The target is an anhydrase from bacteria.

Target sequence: MIEQLKGRVPSIHAETMIHDSAQVIGDVRIAKNVSVWPQSVLRADDDNFIEIGEGSNIQDGCICHVTPEAPLRIGKMVTVGHGAILHACTIEDGALIGIGSIILDGAVIEKGAQVGAGALVPPGKVIPKGSLAVGVPAKIVRELTENEIHDLEKNAEEYIELWKRDYREESEEIL

Starting minibinder sequence: QSKEERYQEQYEEAVRQYSEEQLRELREMTKEQLEEYPEDDEDYQDDALLHKAVAKRLEELAQ

Modelled complex:
């Protein structure tokens, strides 16, 4: 369900997949090739916005929200794993947010970084470019290898291919 | 409202996502981590605020 809020209307690129069971409310800006999977909630109230960059995927059951003080910014080719909670944070290009993790207000997950499954990233914490953070509360445990960073980007590409193959409406393609 | 108070409130909200069993595990884990860290360590503060939020949530659930 896609819903405006007090005149704030979601801005969604035509080449996207937003599952019917997802909730997109308010000033939500969704770029080309983004996919939003079943049961996810993107709620941009509080006079702020959610921005999702090209090619990113918001997997099943994610909860994304903002505050009056800070928007939620998701860069390009980001993977947000099933059941993750993103609250008024910044996720930079190519990062991966692990299944069931929680990212708190003002945290920054820098380019190509990975947050481990089930991790809780503290408010205001910066997870440095290309590093891996795990645990509750999340601790930076090492740098990702170049192959691992490549695999994060490949995962985002695979989600684009998946929804275009299996979830795109079959209407009017030829005419 | 201080920065620490804002962070505490965010931890308190976040821990509502955990089951009672998970909260008990987190309480023990953070307690052990706090015993290992110097109090001026950056990680100490994160563990301290989380531990406090978890303990408060467990008290709420016991009522």
């Amino acid at each position: 369900m896609i819903e405006q809020l007090k005149g704030r209307v979601p801005s969604i690129h035509a080449e996207t997949m937003i599952h019917d069971s997802a909730q997109v409310i308010g000033d939500v800006r969704i770029a080309k090739n983004v996919s939003v999977w079943p049961q996810s909630v993107l709620r941009a109230d509080d006079d702020n916005f959610i921005e999702i960059g090209e090619g990113s995927n918001i997997q099943d059951g994610c909860i994304c929200h903002v505050t009056p003080e800070a928007p939620l910014r998701i860069g390009k080719m980001v993977t947000v794993g099933h059941g993750a909670i993103l609250h008024a944070c910044t996720i930079e290009d190519g990062a991966l947010i692990g299944i069931g993790s929680i990212i708190l207000d003002g945290a920054v997950i820098e380019k190509g970084a990975q947050v481990g499954a089930g991790a809780l990233v503290p408010p205001g914490k910066v997870i440095p470019k290309g590093s891996l953070a795990v645990g509750v509360p999340a601790k930076i445990v090492r740098e990702l290898t170049e192959n691992e960073i490549h695999d994060l980007e490949k995962n985002a590409e695979e989600y684009i291919e998946l929804w275009k193959r299996d979830y795109r409406e079959e209407s009017e393609e030829i005419l | 409202q201080s920065k620490e108070e804002r962070y505490q409130e965010q931890y308190e909200e976040a821990v509502r996502q955990y089951s009672e069993e998970q909260l008990r595990e987190l309480r023990e884990m953070t307690k052990e981590q706090l015993e290992e860290y110097p109090e001026d360590d950056e990680d100490y503060q994160d563990d301290a605020l989380l531990h406090k939020a978890v303990a408060k949530r467990l008290e709420e659930l016991a009522q």

All structures and binding effects here are model predictions and may differ from what experiments would show.

## Step 1: Ala14 and Leu26

The binder receives glutamine in place of Ala14 and alanine in place of Leu26. Against the target, this form is predicted to perform far worse than the starting design. Ala14 in helix 1 originally rests against target Leu104, and Leu26 in helix 2 against target Val136, but the variant has no reliable placement. Glutamine may crowd the first site, or alanine may leave a gap at the second; the two effects cannot be separated.

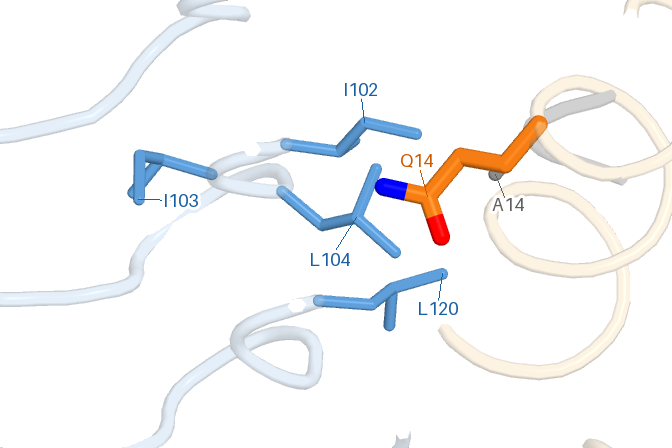
Glutamine in place of Ala14, overlaid on the earlier pose near target Ile102, Ile103, Leu104 and Leu120, with the old side chain gray, the new orange and target residues blue. Only one of the repeated predictions is pictured each time, with dashes for its possible hydrogen bonds; the description keeps to bonds found in a majority of the models.

## Step 2: Leu26

With isoleucine in place of Leu26, the takeaway is that predicted binding improves. Both side chains lie against target Val136. Since they match in size and are both hydrophobic, the gain may come from a better-fitting shape, although the contacts show no difference. This variant becomes the best design so far.

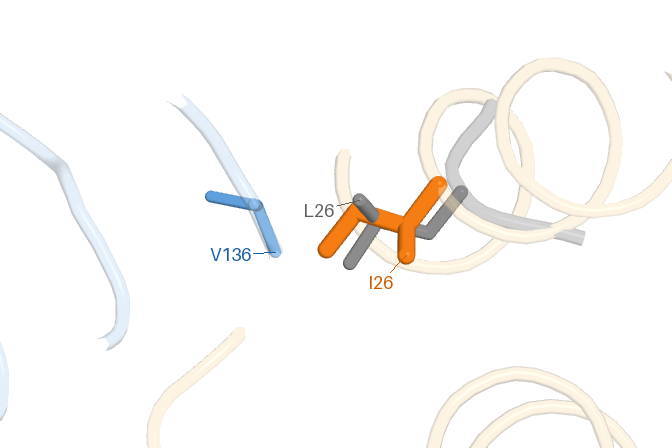
Isoleucine in place of Leu26, beside target Val136.

## Step 3: Tyr7, Ile26 and Tyr37

This step puts phenylalanine in place of Tyr7, leucine in place of Ile26 and arginine in place of Tyr37. Modelled target engagement is greatly reduced relative to the best design so far, and no dependable complex emerges. Beforehand, Tyr7 in helix 1 meets target Pro123, while the binder's loop residue Tyr37 grazes target Lys139. Arginine might repel that lysine, but the variant also loses a hydroxyl at position 7 and undoes the previous edit, so the cause is unresolved.

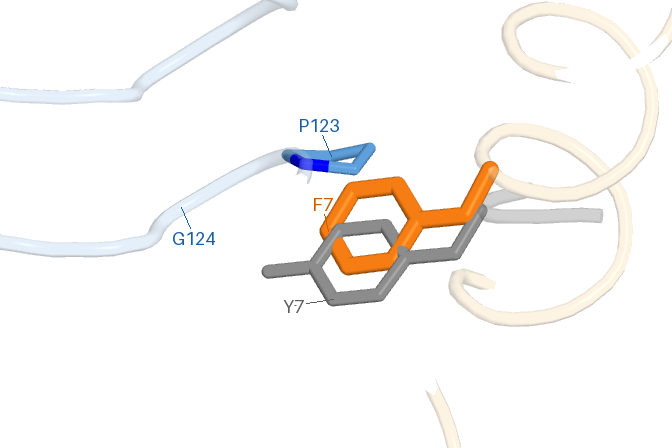
Phenylalanine in place of Tyr7, with target Pro123 and Gly124.

## Step 4: Gln10, Tyr11 and Asp43

The form with alanine in place of Gln10, phenylalanine in place of Tyr11 and leucine in place of Asp43 is expected to perform far worse than the best design so far. In helix 1, Gln10 normally touches target Asp105 and Pro123, and Tyr11 covers target Leu120, Pro122 and Pro123. Asp43 in helix 3 forms a salt bridge with target Lys125. The variant's position is uncertain, and since each edit removes a polar group from the interface, any could contribute.

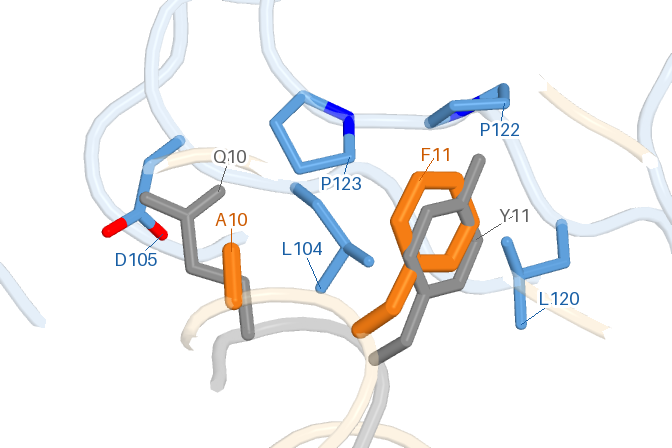
Phenylalanine in place of Tyr11 and alanine in place of Gln10, with target Leu104, Asp105, Leu120, Pro122 and Pro123.

## Step 5: Gln17

For aspartate in place of Gln17, predicted binding deteriorates sharply. The glutamine, in helix 1, lies across target Ile85 and Ile102, whereas the variant finds no convincing bound arrangement. Aspartate is shorter and charged, so it probably covers these hydrophobic residues less well and pays more to shed its surrounding water.

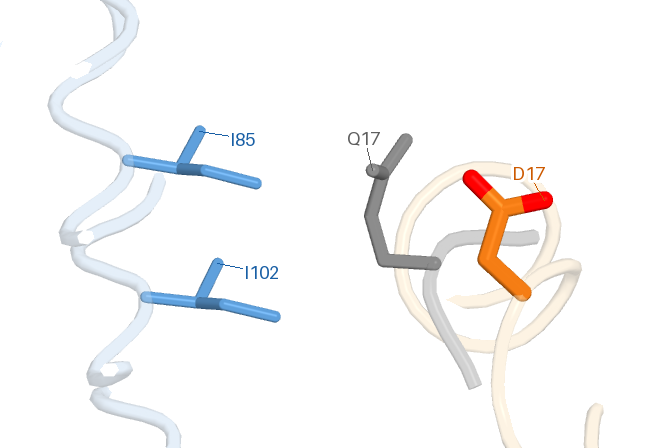
Aspartate in place of Gln17, near target Ile85 and Ile102.

## Step 6: Asp47

Alanine in place of Asp47 leaves computed target engagement comparable to that of the best design so far. Asp47 in helix 3 contacts target Pro137 and pairs with target Lys139. Alanine only brushes the proline, and binder Met29 also loses contact with target Val136. The salt bridge thus appears dispensable here, perhaps because water competes well for both charges. The edit is not carried forward.

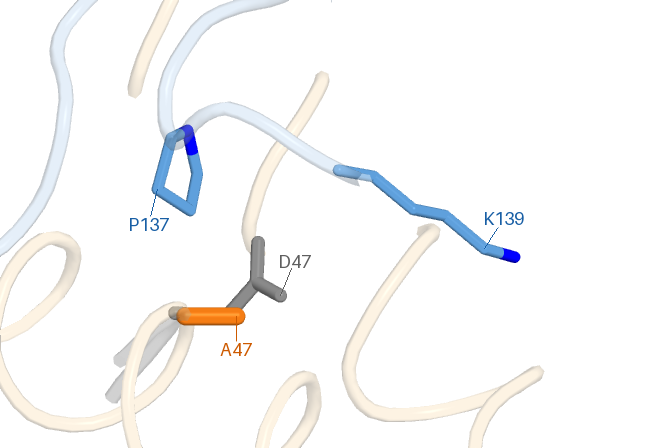
Alanine in place of Asp47, with target Pro137 and Lys139.

## Step 7: Tyr7 and Glu13

Against the target, the form with tryptophan in place of Tyr7 and arginine in place of Glu13 is predicted to perform worse than the best design so far. Tryptophan keeps the contact with target Pro123. Further along helix 1, arginine lightly touches target His87 and Asp105, where glutamate has no lasting partner. These contacts do not explain the decline, and neither edit is tested alone.

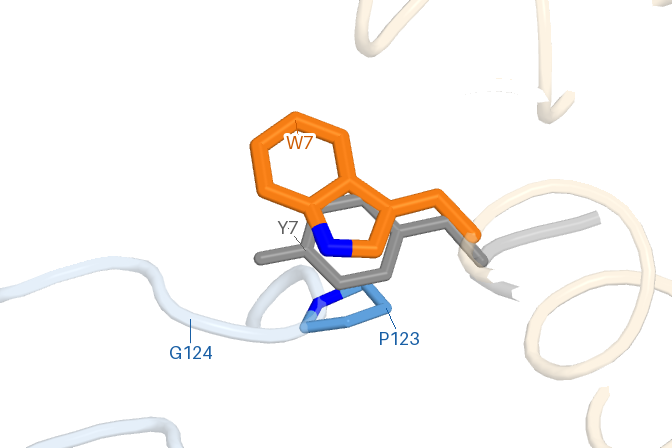
Tryptophan in place of Tyr7, with target Pro123 and Gly124.

## Step 8: Tyr7 and Tyr37

For glutamate in place of Tyr7 and phenylalanine in place of Tyr37, the takeaway is a large deterioration in predicted binding. The variant cannot be placed with confidence. Aromatic rings often stack well on proline, so trading the ring beside target Pro123 for a flexible acid is a plausible cause. Loss of the binder's Tyr37 hydroxyl near target Lys139 may also matter.

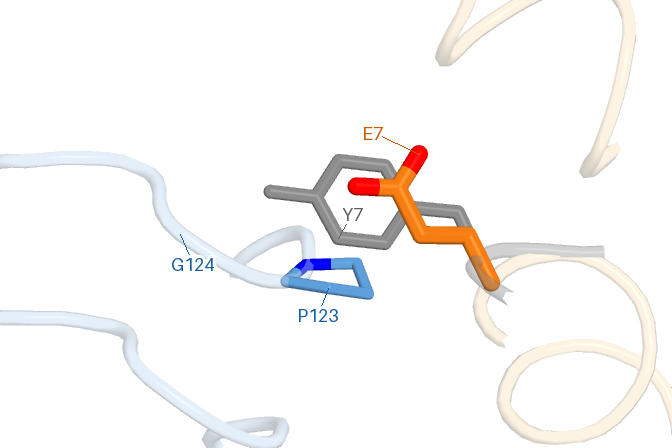
Glutamate in place of Tyr7, with target Pro123 and Gly124.

## Step 9: Met29

The effect of isoleucine in place of Met29 is a steep reduction in modelled target engagement. Met29 in helix 2 reaches target Val136 in the best design so far, but the edited binder has no well-defined pose. Hydrophobicity alone is evidently insufficient here. Isoleucine branches close to the backbone and may fit poorly where an unbranched, flexible chain is accommodated.

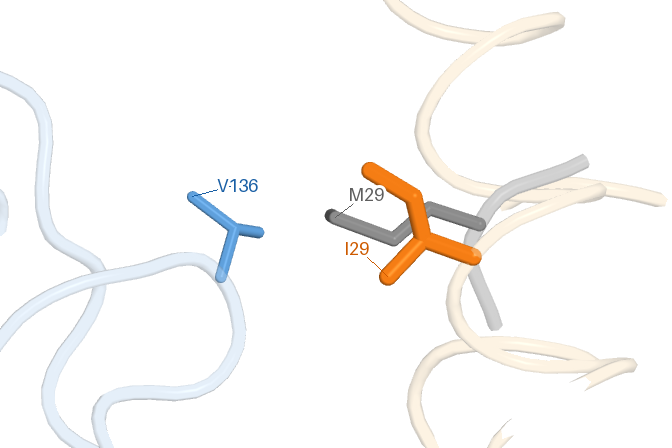
Isoleucine in place of Met29, beside target Val136.

## Step 10: Gln17, Tyr18 and Thr30

The next form carries glutamate in place of Gln17, tryptophan in place of Tyr18 and tryptophan in place of Thr30. It is predicted to perform far worse than the best design so far, with no trustworthy placement. Before editing, the binder's loop residue Tyr18 lies on target Ile102 and Leu120, and Thr30 in helix 2 skims target Val136 and Pro137. The larger rings may crowd these sites, while glutamate, like aspartate in step 5, would bring charge to target Ile85 and Ile102.

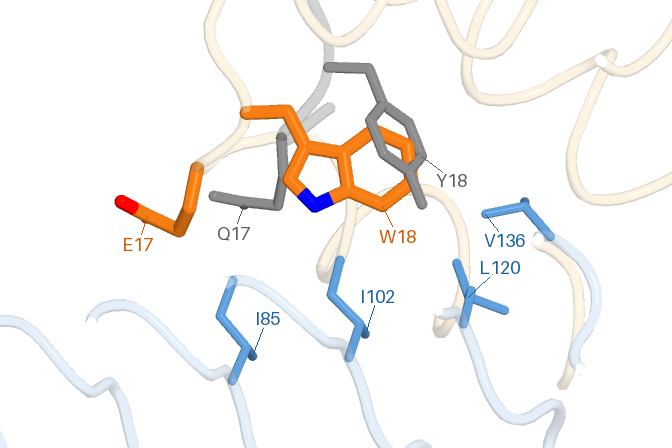
Tryptophan in place of Tyr18 and glutamate in place of Gln17, with target Ile85, Ile102, Leu120 and Val136.

## Step 11: Asp46

With tryptophan in place of Asp46, expected binding deteriorates severely. Asp46 in helix 3 sits against target Pro122 and Pro137 and forms a salt bridge with target Lys125; after the edit, the bound geometry is unresolved. Tryptophan cannot supply the negative charge and is probably too bulky for the space by the prolines.

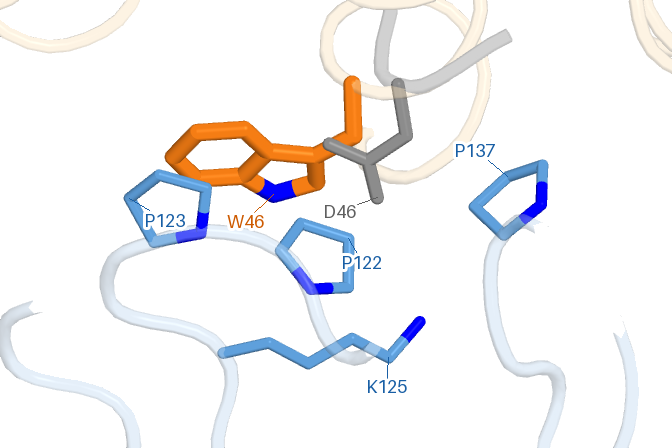
Tryptophan in place of Asp46, with target Pro122, Pro123, Lys125 and Pro137.

## Step 12: Thr30, Tyr37 and Leu50

Together, aspartate in place of Thr30, tryptophan in place of Tyr37 and histidine in place of Leu50 greatly reduce computed engagement relative to the best design so far. Leu50 in helix 3 ordinarily covers target Val136 and Pro137, which binder Thr30 also borders. The variant yields no credible complex. Added polarity around this nonpolar patch is one possible reason, and the larger ring in the binder's loop is another.

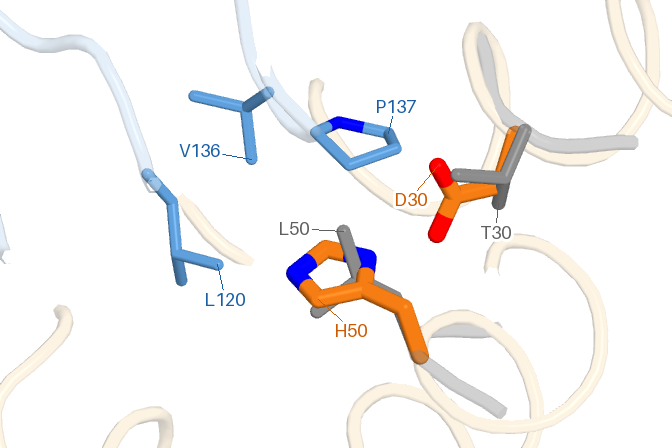
Histidine in place of Leu50 and aspartate in place of Thr30, overlaid on the earlier pose with target Leu120, Val136 and Pro137.

## Step 13: Ala14, Thr30 and Asp46

The form with threonine in place of Ala14, isoleucine in place of Thr30 and proline in place of Asp46 is predicted to perform worse than the best design so far. Position 14 switches from target Leu104 to Ile102, and the new isoleucine settles against target Pro137. Proline retains none of the aspartate's steady contacts and may distort helix 3. Elsewhere, binder Tyr11 loses target Leu120 and Pro122, and binder Gln17 loses target Ile85, suggesting a wider shift of the interface.

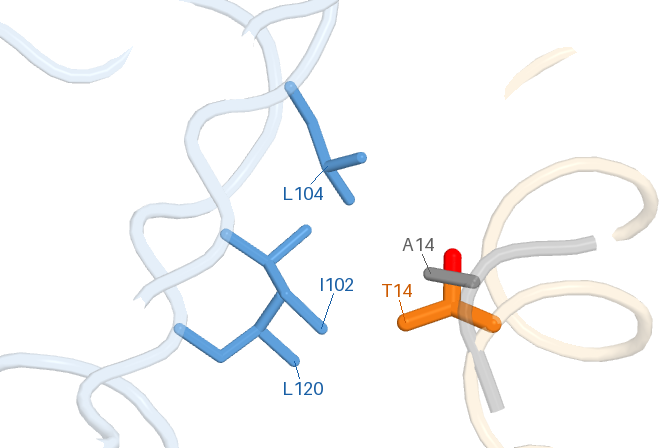
Threonine in place of Ala14, with target Ile102, Leu104 and Leu120.

## Step 14: Gln17, Asp43 and Leu50

For isoleucine in place of Gln17, tryptophan in place of Asp43 and tyrosine in place of Leu50, the takeaway is that modelled binding deteriorates greatly. No reliable pose remains to inspect. Tryptophan removes an acidic partner of target Lys125, tyrosine may overfill the space by target Val136 and Pro137, and isoleucine changes the shape facing target Ile85 and Ile102. Their individual costs are unknown.

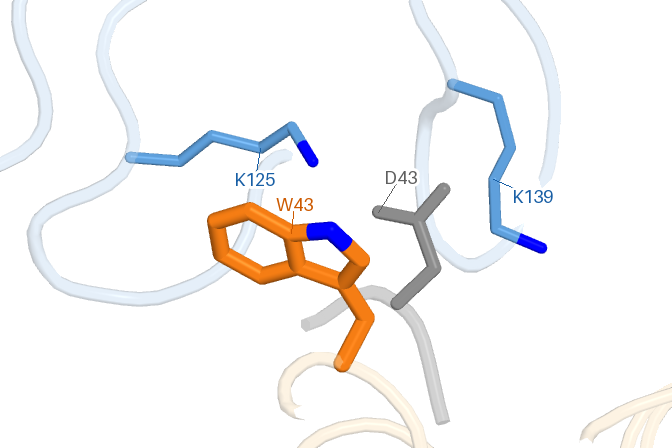
Tryptophan in place of Asp43, overlaid on the earlier pose with target Lys125 and Lys139.

## Step 15: Ile26, Gln33 and Glu59

This step introduces phenylalanine in place of Ile26, asparagine in place of Gln33 and alanine in place of Glu59. Predicted target engagement improves relative to the best design so far, and all three edits are carried forward. Phenylalanine maintains the contact with target Val136, possibly covering it more fully. Asparagine in helix 2 gives up the glutamine's hydrogen bond to target Lys139, while position 59 in helix 3 has no steady target contact in either form. The ring is a plausible contributor, but its effect is not isolated.

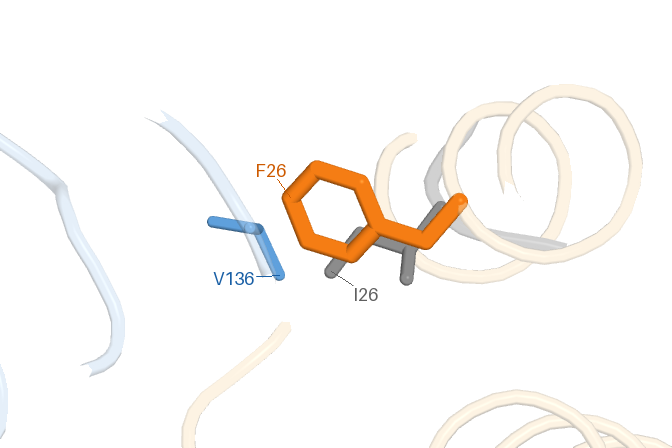
Phenylalanine in place of Ile26, beside target Val136.

## Step 16: Glu13 and Met29

Against the target, the form with arginine in place of Glu13 and glutamate in place of Met29 is expected to perform better than the best design so far, and both edits are kept. Arginine just reaches target Asp105, where a positive charge may be more favorable than a negative one. Glutamate relinquishes methionine's contact with target Val136, which suggests that step 9 reflects a poor fit of isoleucine more than a need for that contact. The same arginine appears in the unsuccessful step 7, and neither edit can be credited alone.

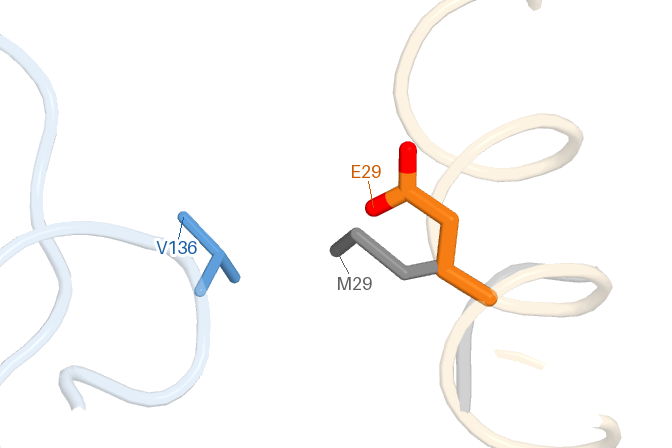
Glutamate in place of Met29, with target Val136.

## Step 17: Asp43

With glutamine in place of Asp43, predicted binding deteriorates, and the edit is discarded. Glutamine still lies against target Lys139 but, being neutral, loses the salt bridge to target Lys125. Binder Asp47 also loses its salt bridge to target Lys139, while binder Tyr37 gains a hydrogen bond to that lysine. The new bond apparently does not compensate for the lost charge pairing.

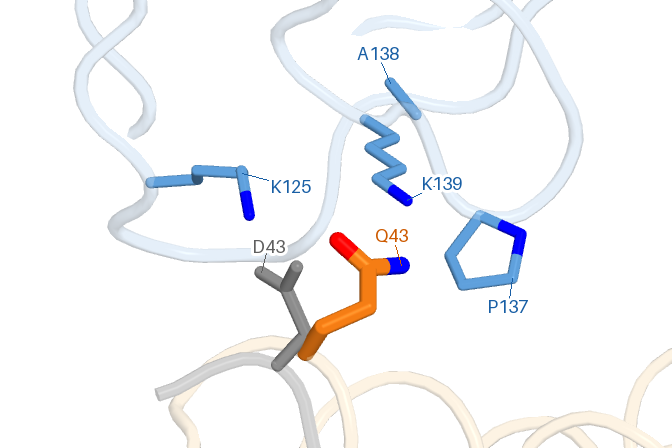
Glutamine in place of Asp43, with target Lys125, Pro137, Ala138 and Lys139.

## The final design and the target's preferences

The best design overall comes from step 16. It differs from the start by Arg13, Phe26, Glu29, Asn33 and Ala59, and is predicted to bind far better, with a confidently modelled interface.

Final sequence: QSKEERYQEQYERAVRQYSEEQLREFREETKENLEEYPEDDEDYQDDALLHKAVAKRLAELAQ

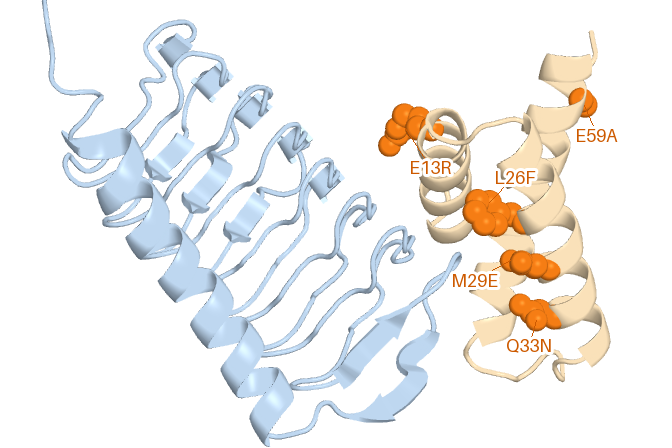
The final complex, with the target pale blue, the binder pale orange and side chains that differ from the start as orange spheres.

The predictions favor a binder that covers the target's nonpolar loop residues and offers acids to the neighboring lysines. In helix 1, Tyr7 and Gln10 meet target Pro123, with Gln10 also hydrogen bonding to the backbone of target Asp105. Binder Tyr11 spans target Leu120, Pro122 and Pro123, and the small Ala14 fits against target Leu104. Neutral Gln17 and the adjacent Tyr18 cover target Ile102. Most of these positions are edited only in combination, so their individual requirements remain tentative.

Around target Val136, the predictions favor substantial hydrophobic side chains, with phenylalanine or isoleucine at binder position 26 and leucine at 50. Aspartates at binder positions 43 and 46 suit target Lys125, whereas the acid at 47 appears replaceable. The clearest edits to avoid, each tested alone, are aspartate at 17, isoleucine at 29, glutamine at 43 and tryptophan at 46. More generally, the predictions favor keeping negative charge away from target Ile85 and Ile102 while preserving compact acidic side chains beside target Lys125.